Engineer: The site on this Rhodopseudomonas toxin is mostly helical, with charged side chains beside hydrophobic ones. How does a nanobody cover the greasy parts while accommodating the charges?

Target: MAHNRRISPKARVDLDAIWSFIAADSEKAADAMIEQITAAFAMLTDNPNAGRLRPEISAAVRSFPVKRYLIFYVAEASGIKIIRVLHGRQDRSRQDLAP

Starting nanobody: QVQLQESGGGLVQAGGSLRLSCAASGRTSSILSSGWYRQAPGKEREFVATIDVLGFTNYADSVKGRFTISRDNAKNTVYLQMNSLKPEDTAVYYCAASPRYYPGYVQPPPSSMDYWGQGTQVTVSS

Predicted starting complex, target first:
Amino acid sequence: MAHNRRISPKARVDLDAIWSFIAADSEKAADAMIEQITAAFAMLTDNPNAGRLRPEISAAVRSFPVKRYLIFYVAEASGIKIIRVLHGRQDRSRQDLAP
Amino acid sequence: QVQLQESGGGLVQAGGSLRLSCAASGRTSSILSSGWYRQAPGKEREFVATIDVLGFTNYADSVKGRFTISRDNAKNTVYLQMNSLKPEDTAVYYCAASPRYYPGYVQPPPSSMDYWGQGTQVTVSS
């Protein structure tokens, strides 16, 4: 079964911000966190139902934890779309998490 | 360790096209950035294009609109489609990769890349 992965522009900005925050103390740790998060993207592409449904946000949105971060994504017919990657304590407005 | 192997270089007339391929093997899951660099005779190696692990791309101004970098994750292969080639594009083209992440506006210099291919010659005749 072929699976495609799409990354929203906001999720790219999220990842750059995560990298920059960690890199202030350690670039090596920042790179490692990006590697862990993107490894989870690959796993979710192969297993789109692995994340927890978040119906309070949107009927289709799921979340999956990586360390202190949450990956927000939706399953699509041919893969997944990564919507956001947010720290677990960050405010999550419905507009920012809509598909 | 990552090994990179380029292919697709050759001789082409000005205005023509070539597609370069870079096959990666080894510990490829650790790669966060891949790119193409080139070195003309008597010049320093220079940035051409990158594609990051998220699929976002960055291009040198001299190639924007003419070159396209892409990746086939199933084949662990990065491509450079080169269109509208000019004699000044003549160079040895190198594939490179790094376990480092670069924010979207950064064009990584050659010194920042960890793994390199052997290079493939592209010659554009006038």
């Amino acid at each position: 079964m072929a699976h495609n992965r799409r990354i929203s522009p906001k999720a790219r900005v999220d990842l750059d911000a995560i990298w920059s925050f960690i890199a202030a103390d350690s670039e090596k740790a920042a790179d490692a966190m990006i590697e862990q998060i993107t490894a989870a993207f690959a796993m979710l592409t192969d297993n789109p139902n692995a994340g927890r449904l978040r119906p309070e946000i949107s009927a289709a949105v799921r979340s999956f934890p990586v360390k202190r971060y949450l990956i927000f994504y939706v399953a699509e017919a041919s893969g997944i779309k990564i919507i956001r990657v947010l720290h677990g304590r960050q405010d999550r407005s419905r507009q920012d998490l809509a598909p | 360790q990552v090994q990179l192997q380029e292919s697709g270089g050759g001789l082409v007339q000005a205005g023509g096209s070539l597609r370069l391929s870079c096959a990666a093997s080894g510990r490829t899951s650790s790669i966060l950035s891949s790119g193409w660099y080139r070195q003309a005779p008597g010049k320093e190696r220079e940035f051409v294009a990158t594609i990051d692990v998220l699929g976002f791309t960055n291009y040198a101004d001299s190639v924007k609109g003419r070159f396209t970098i892409s990746r086939d994750n199933a084949k662990n292969t990065v491509y450079l489609q080169m269109n509208s080639l000019k004699p000044e594009d003549t160079a040895v083209y190198y594939c490179a990769a790094s376990p480092r992440y670069y924010p979207g506006y950064v064009q990584p210099p050659p010194s920042s890349m960890d793994y390199w291919g052997q290079g493939t010659q592209v010659t554009v005749s006038s």

Analyst: We can compare each variant with the parent sequence, meaning the best design so far. All structures and changes in binding here are predicted, not measured. Numbering is sequential along each chain and follows no antibody scheme.

Engineer: In the binder's CDR2, V53 rests against target T38 and makes a backbone hydrogen bond to R5. How does V53A alter the interaction?

Analyst: The predicted interaction is diminished, so the parent sequence stays. No reliable pose emerges, but alanine may be too small to fill the space beside target T38.

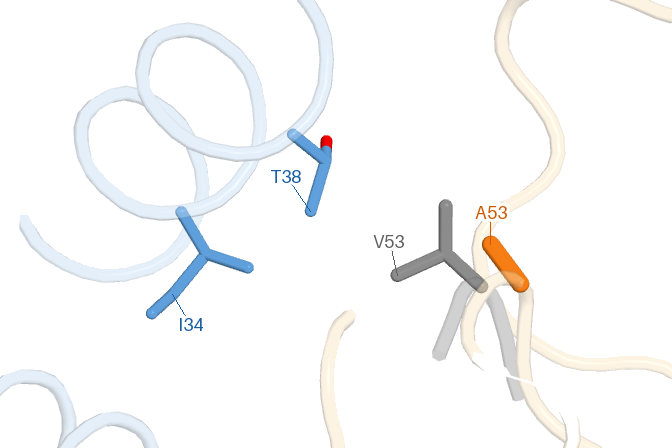
V53A is shown near target I34 and T38, with the old side chain gray, the new one orange and target residues blue. Throughout, dashed lines are the polar contacts of just the one model drawn; a bond that most other predictions lack is treated as absent in the text.

Engineer: Binder S30, in CDR1, grazes target E35, while L54, in CDR2, lies against target L15. What do S30T and L54I together do to the bound state?

Analyst: The modelled bound state is essentially unaltered, and neither mutation is kept. Threonine still only grazes E35, while isoleucine reaches target I7, R12, L15 and F41. Touching more residues need not mean a better fit.

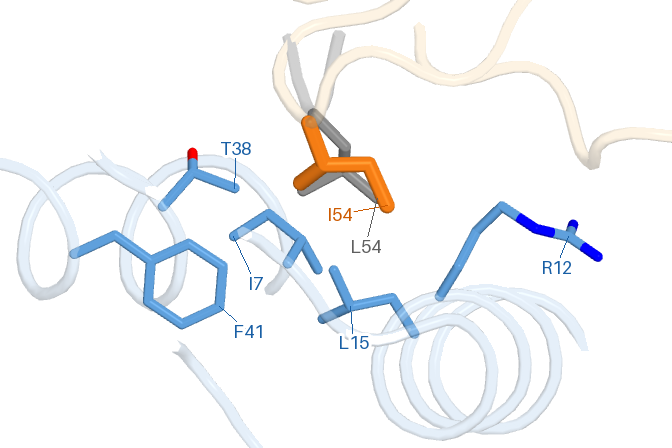
L54I is shown with target I7, R12, L15, T38 and F41.

Engineer: Binder L32, in CDR1, contacts target D31, I34 and E35, and F56, in CDR2, leans on target R12. Is L32K with F56S good or bad news?

Analyst: Bad news: predicted binding suffers, and the pair is dropped. There is no trustworthy pose. Lysine may sacrifice leucine's hydrophobic packing despite the nearby acids, but the two mutations' effects cannot be separated.

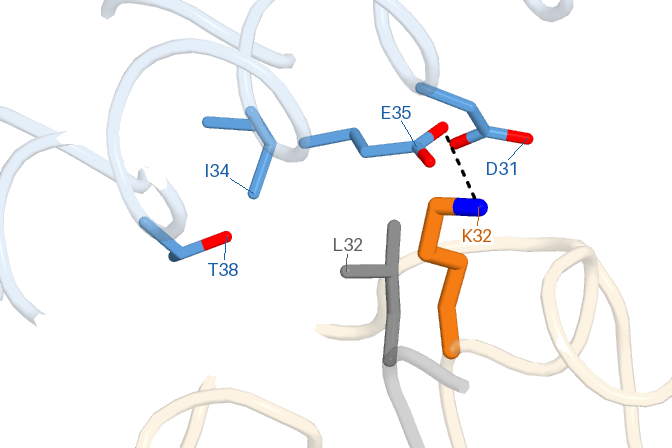
L32K is shown with target D31, I34, E35 and T38.

Engineer: Binder D52, in CDR2, forms a salt bridge with target R12. How does D52N alter recognition?

Analyst: Predicted recognition improves greatly, and this variant becomes the parent sequence. Asparagine has no persistent target contact, and binder Y101 loses its packing against target I34, so the contacts do not explain the gain. Possibly a negative charge near the target's acidic D16 costs more than the salt bridge repays.

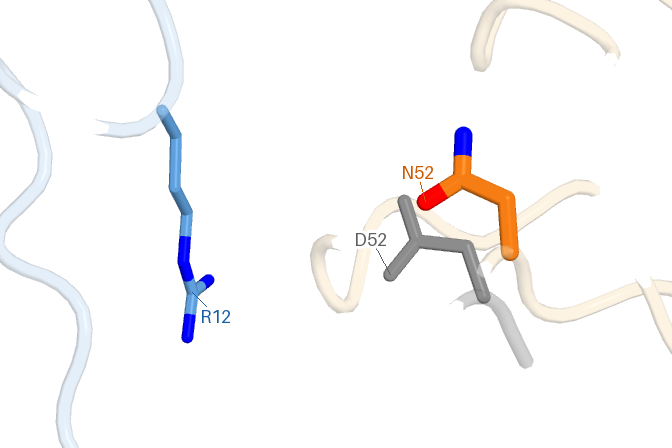
D52N is shown with target R12.

Engineer: In CDR3, binder Y101 sits against target W19, hydrogen-bonds to D16 and makes a backbone hydrogen bond to D31. Does Y101L leave affinity intact?

Analyst: No, predicted affinity drops, so tyrosine stays. Leucine contacts target W19 and I34 and keeps the backbone bond, but loses the bond to D16, which binder L54 now touches. The cost could come from losing the ring, the hydroxyl or both.

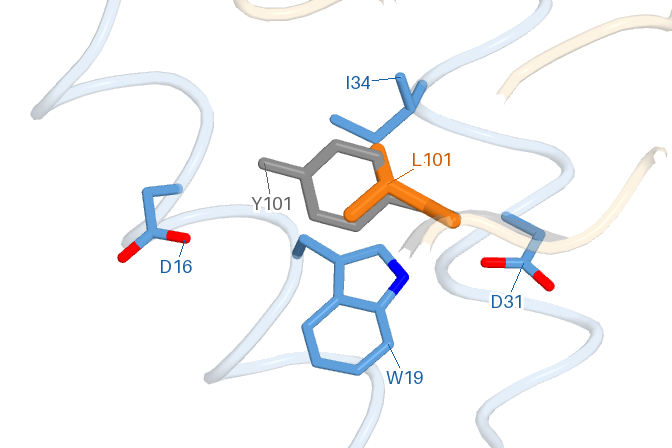
Y101L is shown with target D16, W19, D31 and I34.

Engineer: Take the same tyrosine, with its contacts to target D16, W19 and D31. How does Y101G alter the interaction?

Analyst: The computed interaction is greatly diminished, and glycine is not kept. The binder cannot be placed with confidence. Removing the side chain probably uncovers target W19 and loosens the loop.

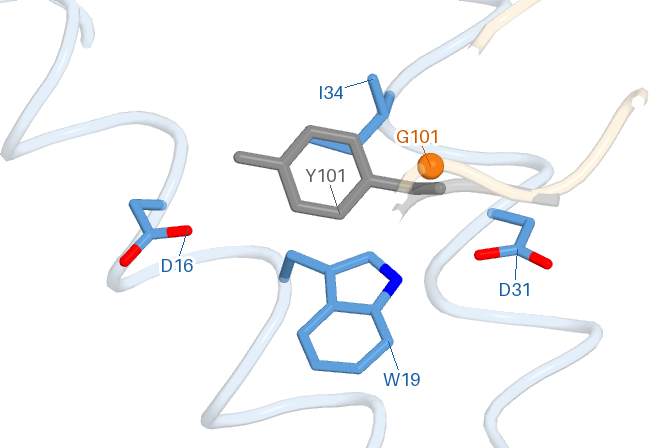
Y101G is laid onto the parent sequence's pose, with target D16, W19, D31 and I34.

Engineer: Y101F removes just the hydroxyl that bonds to target D16. How would you characterise its impact on the bound state?

Analyst: The bound state is predicted to be about as stable, so the parent sequence stands. Phenylalanine keeps the contact with target W19 and the backbone bond to D31. This suggests that the ring matters much more than the hydrogen bond to D16.

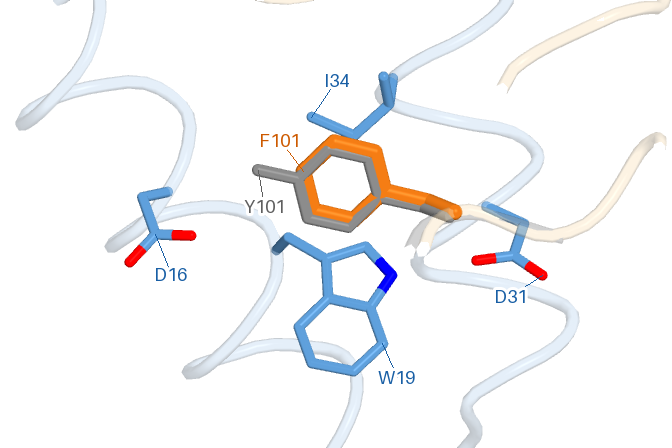
Y101F is shown with target D16, W19, D31 and I34.

Engineer: Binder L54 touches target L15 and makes a backbone hydrogen bond to R12. In CDR3, R100 forms salt bridges with target E27 and D31. What is the news for L54W with R100T?

Analyst: Very bad: predicted binding suffers severely, and neither is kept. No dependable pose results. Tryptophan may crowd its neighbours and threonine cannot form salt bridges, so either or both could be responsible.

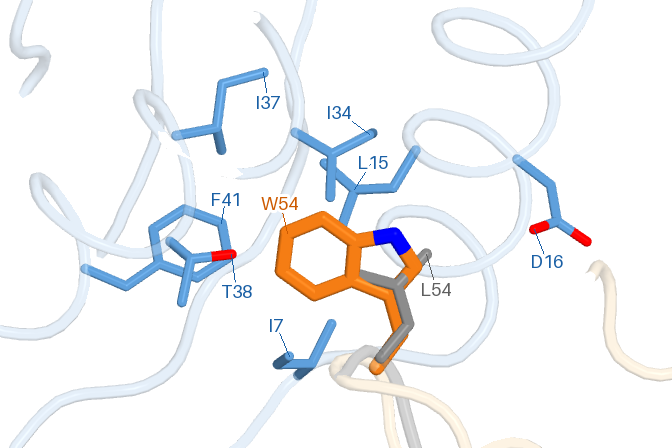
L54W is shown with target I7, L15, D16, I34, I37, T38 and F41.

Engineer: Binder P103, in CDR3, lies against target W19. How does P103F change recognition?

Analyst: Modelled recognition worsens sharply, so proline stays. The pose is uncertain, but proline plausibly both shapes the loop and fits compactly against tryptophan, which a bulky, rotatable phenylalanine may fail to do.

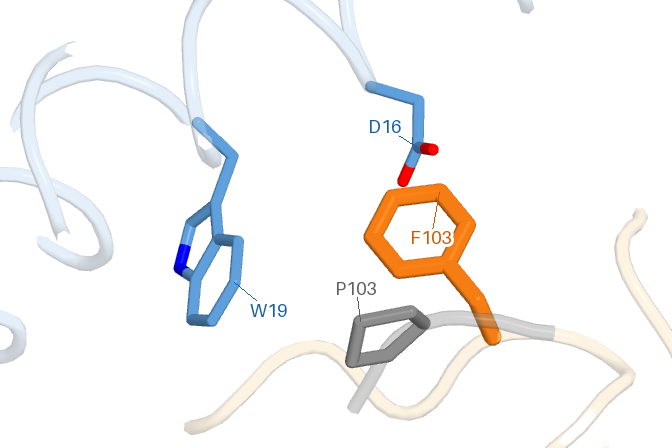
P103F is laid onto the parent sequence's pose, with target D16 and W19.

Engineer: Binder S30 only brushes target E35. Does S30V leave affinity intact?

Analyst: Yes, expected affinity is about the same, and the mutation is not adopted. Valine makes no lasting target contact, and the pose shifts. Binder L54 gains packing against target I7 and I34 and a backbone bond to R5, while binder Y101 loses its bond to target D16. Position 30 seems peripheral, and those changes may offset each other.

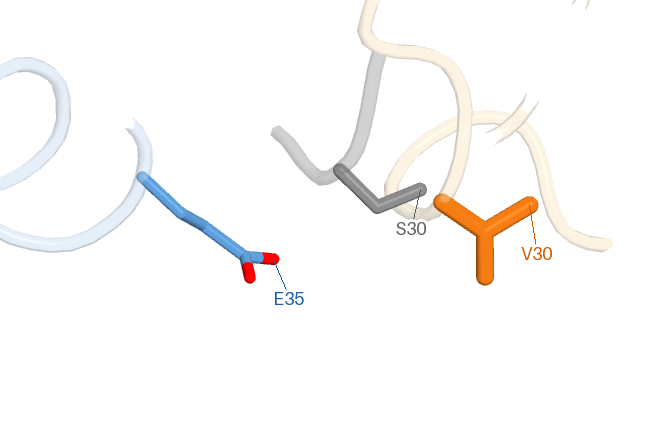
S30V is shown with target E35.

Engineer: Binder R100 pairs with the target's acidic E27 and D31. How does R100F alter the interaction?

Analyst: The predicted interaction is much diminished, so arginine stays. Phenylalanine scarcely reaches target D31, both salt bridges disappear and the binder shifts. This acidic patch apparently needs a positive partner, which bulk cannot replace.

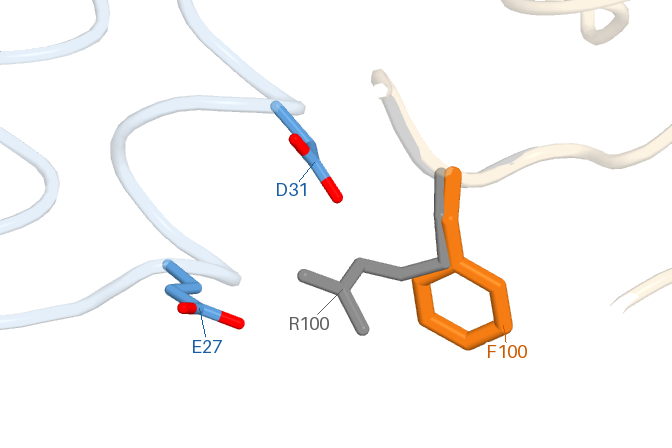
R100F is shown with target E27 and D31.

Engineer: Binder L32 now rests against target D31 and E35. What is the impact of L32Y on the bound state?

Analyst: The modelled bound state is strongly destabilised, and leucine is retained. No convincing pose emerges. Tyrosine may be too large and rigid to sit so close to the helix.

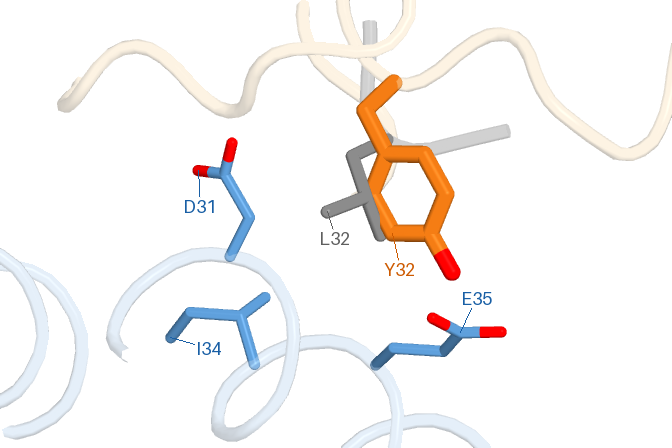
L32Y is shown with target D31, I34 and E35.

Engineer: Binder V53 contacts target T38. Is V53S good or bad news for binding?

Analyst: Bad news: predicted binding falls steeply, so valine stays. Serine loses the T38 contact and only skims target I34, which binder L54 now packs against. Together with the alanine variant, this suggests that position 53 needs some hydrophobic bulk.

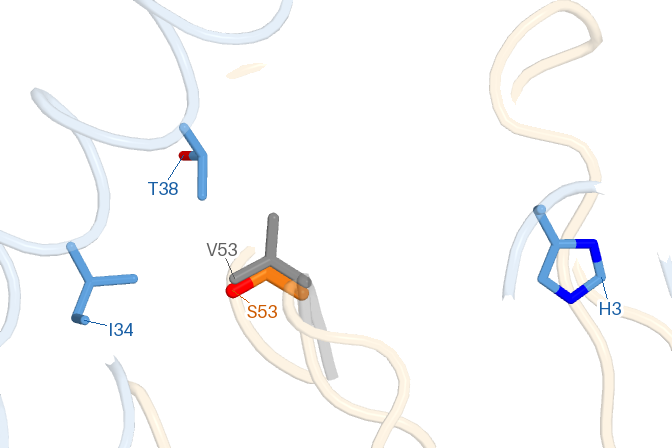
V53S is shown with target H3, I34 and T38.

Engineer: Binder L54 touches target L15 and has a backbone bond to R12, the residue that binder F56 leans on. How do L54V and F56S together alter recognition?

Analyst: Predicted recognition improves, and both mutations enter the parent sequence. Valine preserves leucine's contacts, while serine hydrogen-bonds to target D16. That aspartate also gains packing from binder P103 and a backbone bond from binder G104, and binder Y101 regains target I34. Smaller side chains may let the loops settle around D16, though neither mutation can take the credit alone.

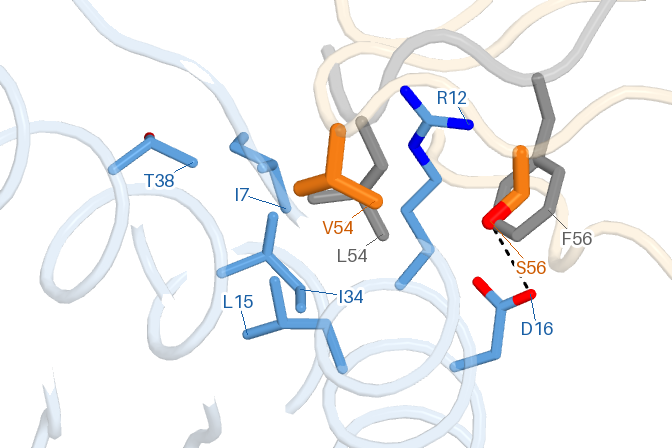
L54V and F56S are shown with target I7, R12, L15, D16, I34 and T38.

Engineer: Binder L32 contacts target D31 and E35, while G55, in CDR2, just brushes target R12. Does L32M with G55R leave affinity intact?

Analyst: No, computed affinity drops, and the pair is set aside. Methionine lies against target I34 and E35, while arginine only grazes target R5 and R12. Leucine's branched shape may fit better, or the new arginine may be repelled by those two, but this variant cannot tell us which.

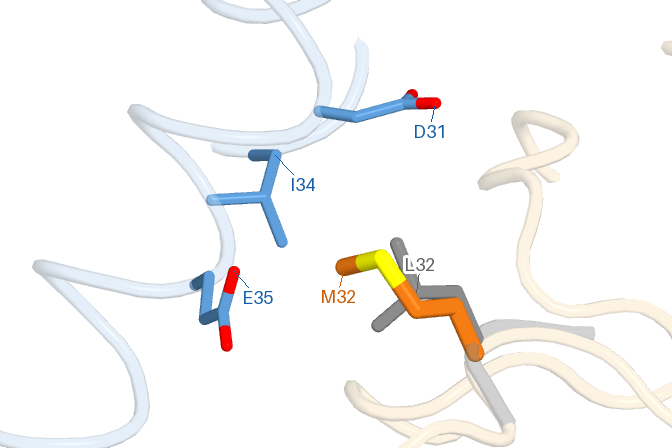
L32M is shown with target D31, I34 and E35.

Engineer: Binder Y101 now packs against target W19 and I34, with its hydrogen bond to D16 and backbone bond to D31. How does Y101V alter the interaction?

Analyst: The predicted interaction is greatly diminished, so tyrosine remains. Valine touches target W19, D31 and I34 and keeps the backbone bond, but not the bond to D16. Since phenylalanine also lacks that bond, the likelier cause is losing the broad aromatic face.

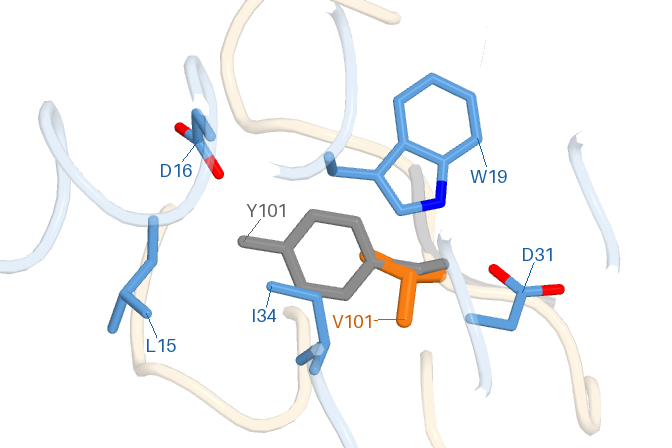
Y101V is shown with target L15, D16, W19, D31 and I34.

Engineer: Which design is best overall?

Analyst: The one carrying D52N, L54V and F56S. It is predicted to bind far better than the start, with a confidently modelled interface.

Final sequence: QVQLQESGGGLVQAGGSLRLSCAASGRTSSILSSGWYRQAPGKEREFVATINVVGSTNYADSVKGRFTISRDNAKNTVYLQMNSLKPEDTAVYYCAASPRYYPGYVQPPPSSMDYWGQGTQVTVSS

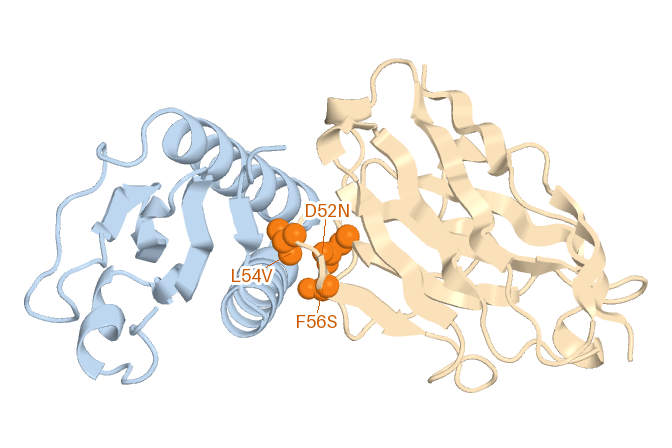
The final complex is shown with the target pale blue, the binder pale orange and the D52N, L54V and F56S side chains as orange spheres.

Engineer: What does this target want from a binder?

Analyst: In CDR3, the predictions favor arginine at 100 for target E27 and D31, with an aromatic ring at 101 and proline at 103 against target W19. Binder Y105 adds a hydrogen bond to target S20, though no variant tests it. Target D16 is surrounded by neutral hydrogen-bond partners: binder N52, S56, Y101 and the G104 backbone.

They also favor modest aliphatic side chains: leucine at 32 against target D31 and E35, a branched residue such as valine at 54 against target L15, and valine at 53, although it has no steady contact in the final model. Binder position 30 is tolerant.

They disfavor aspartate at 52, even with its salt bridge, as well as shrinking 53, placing large rings at 32 or 103, and giving up the arginine at 100 or the ring at 101.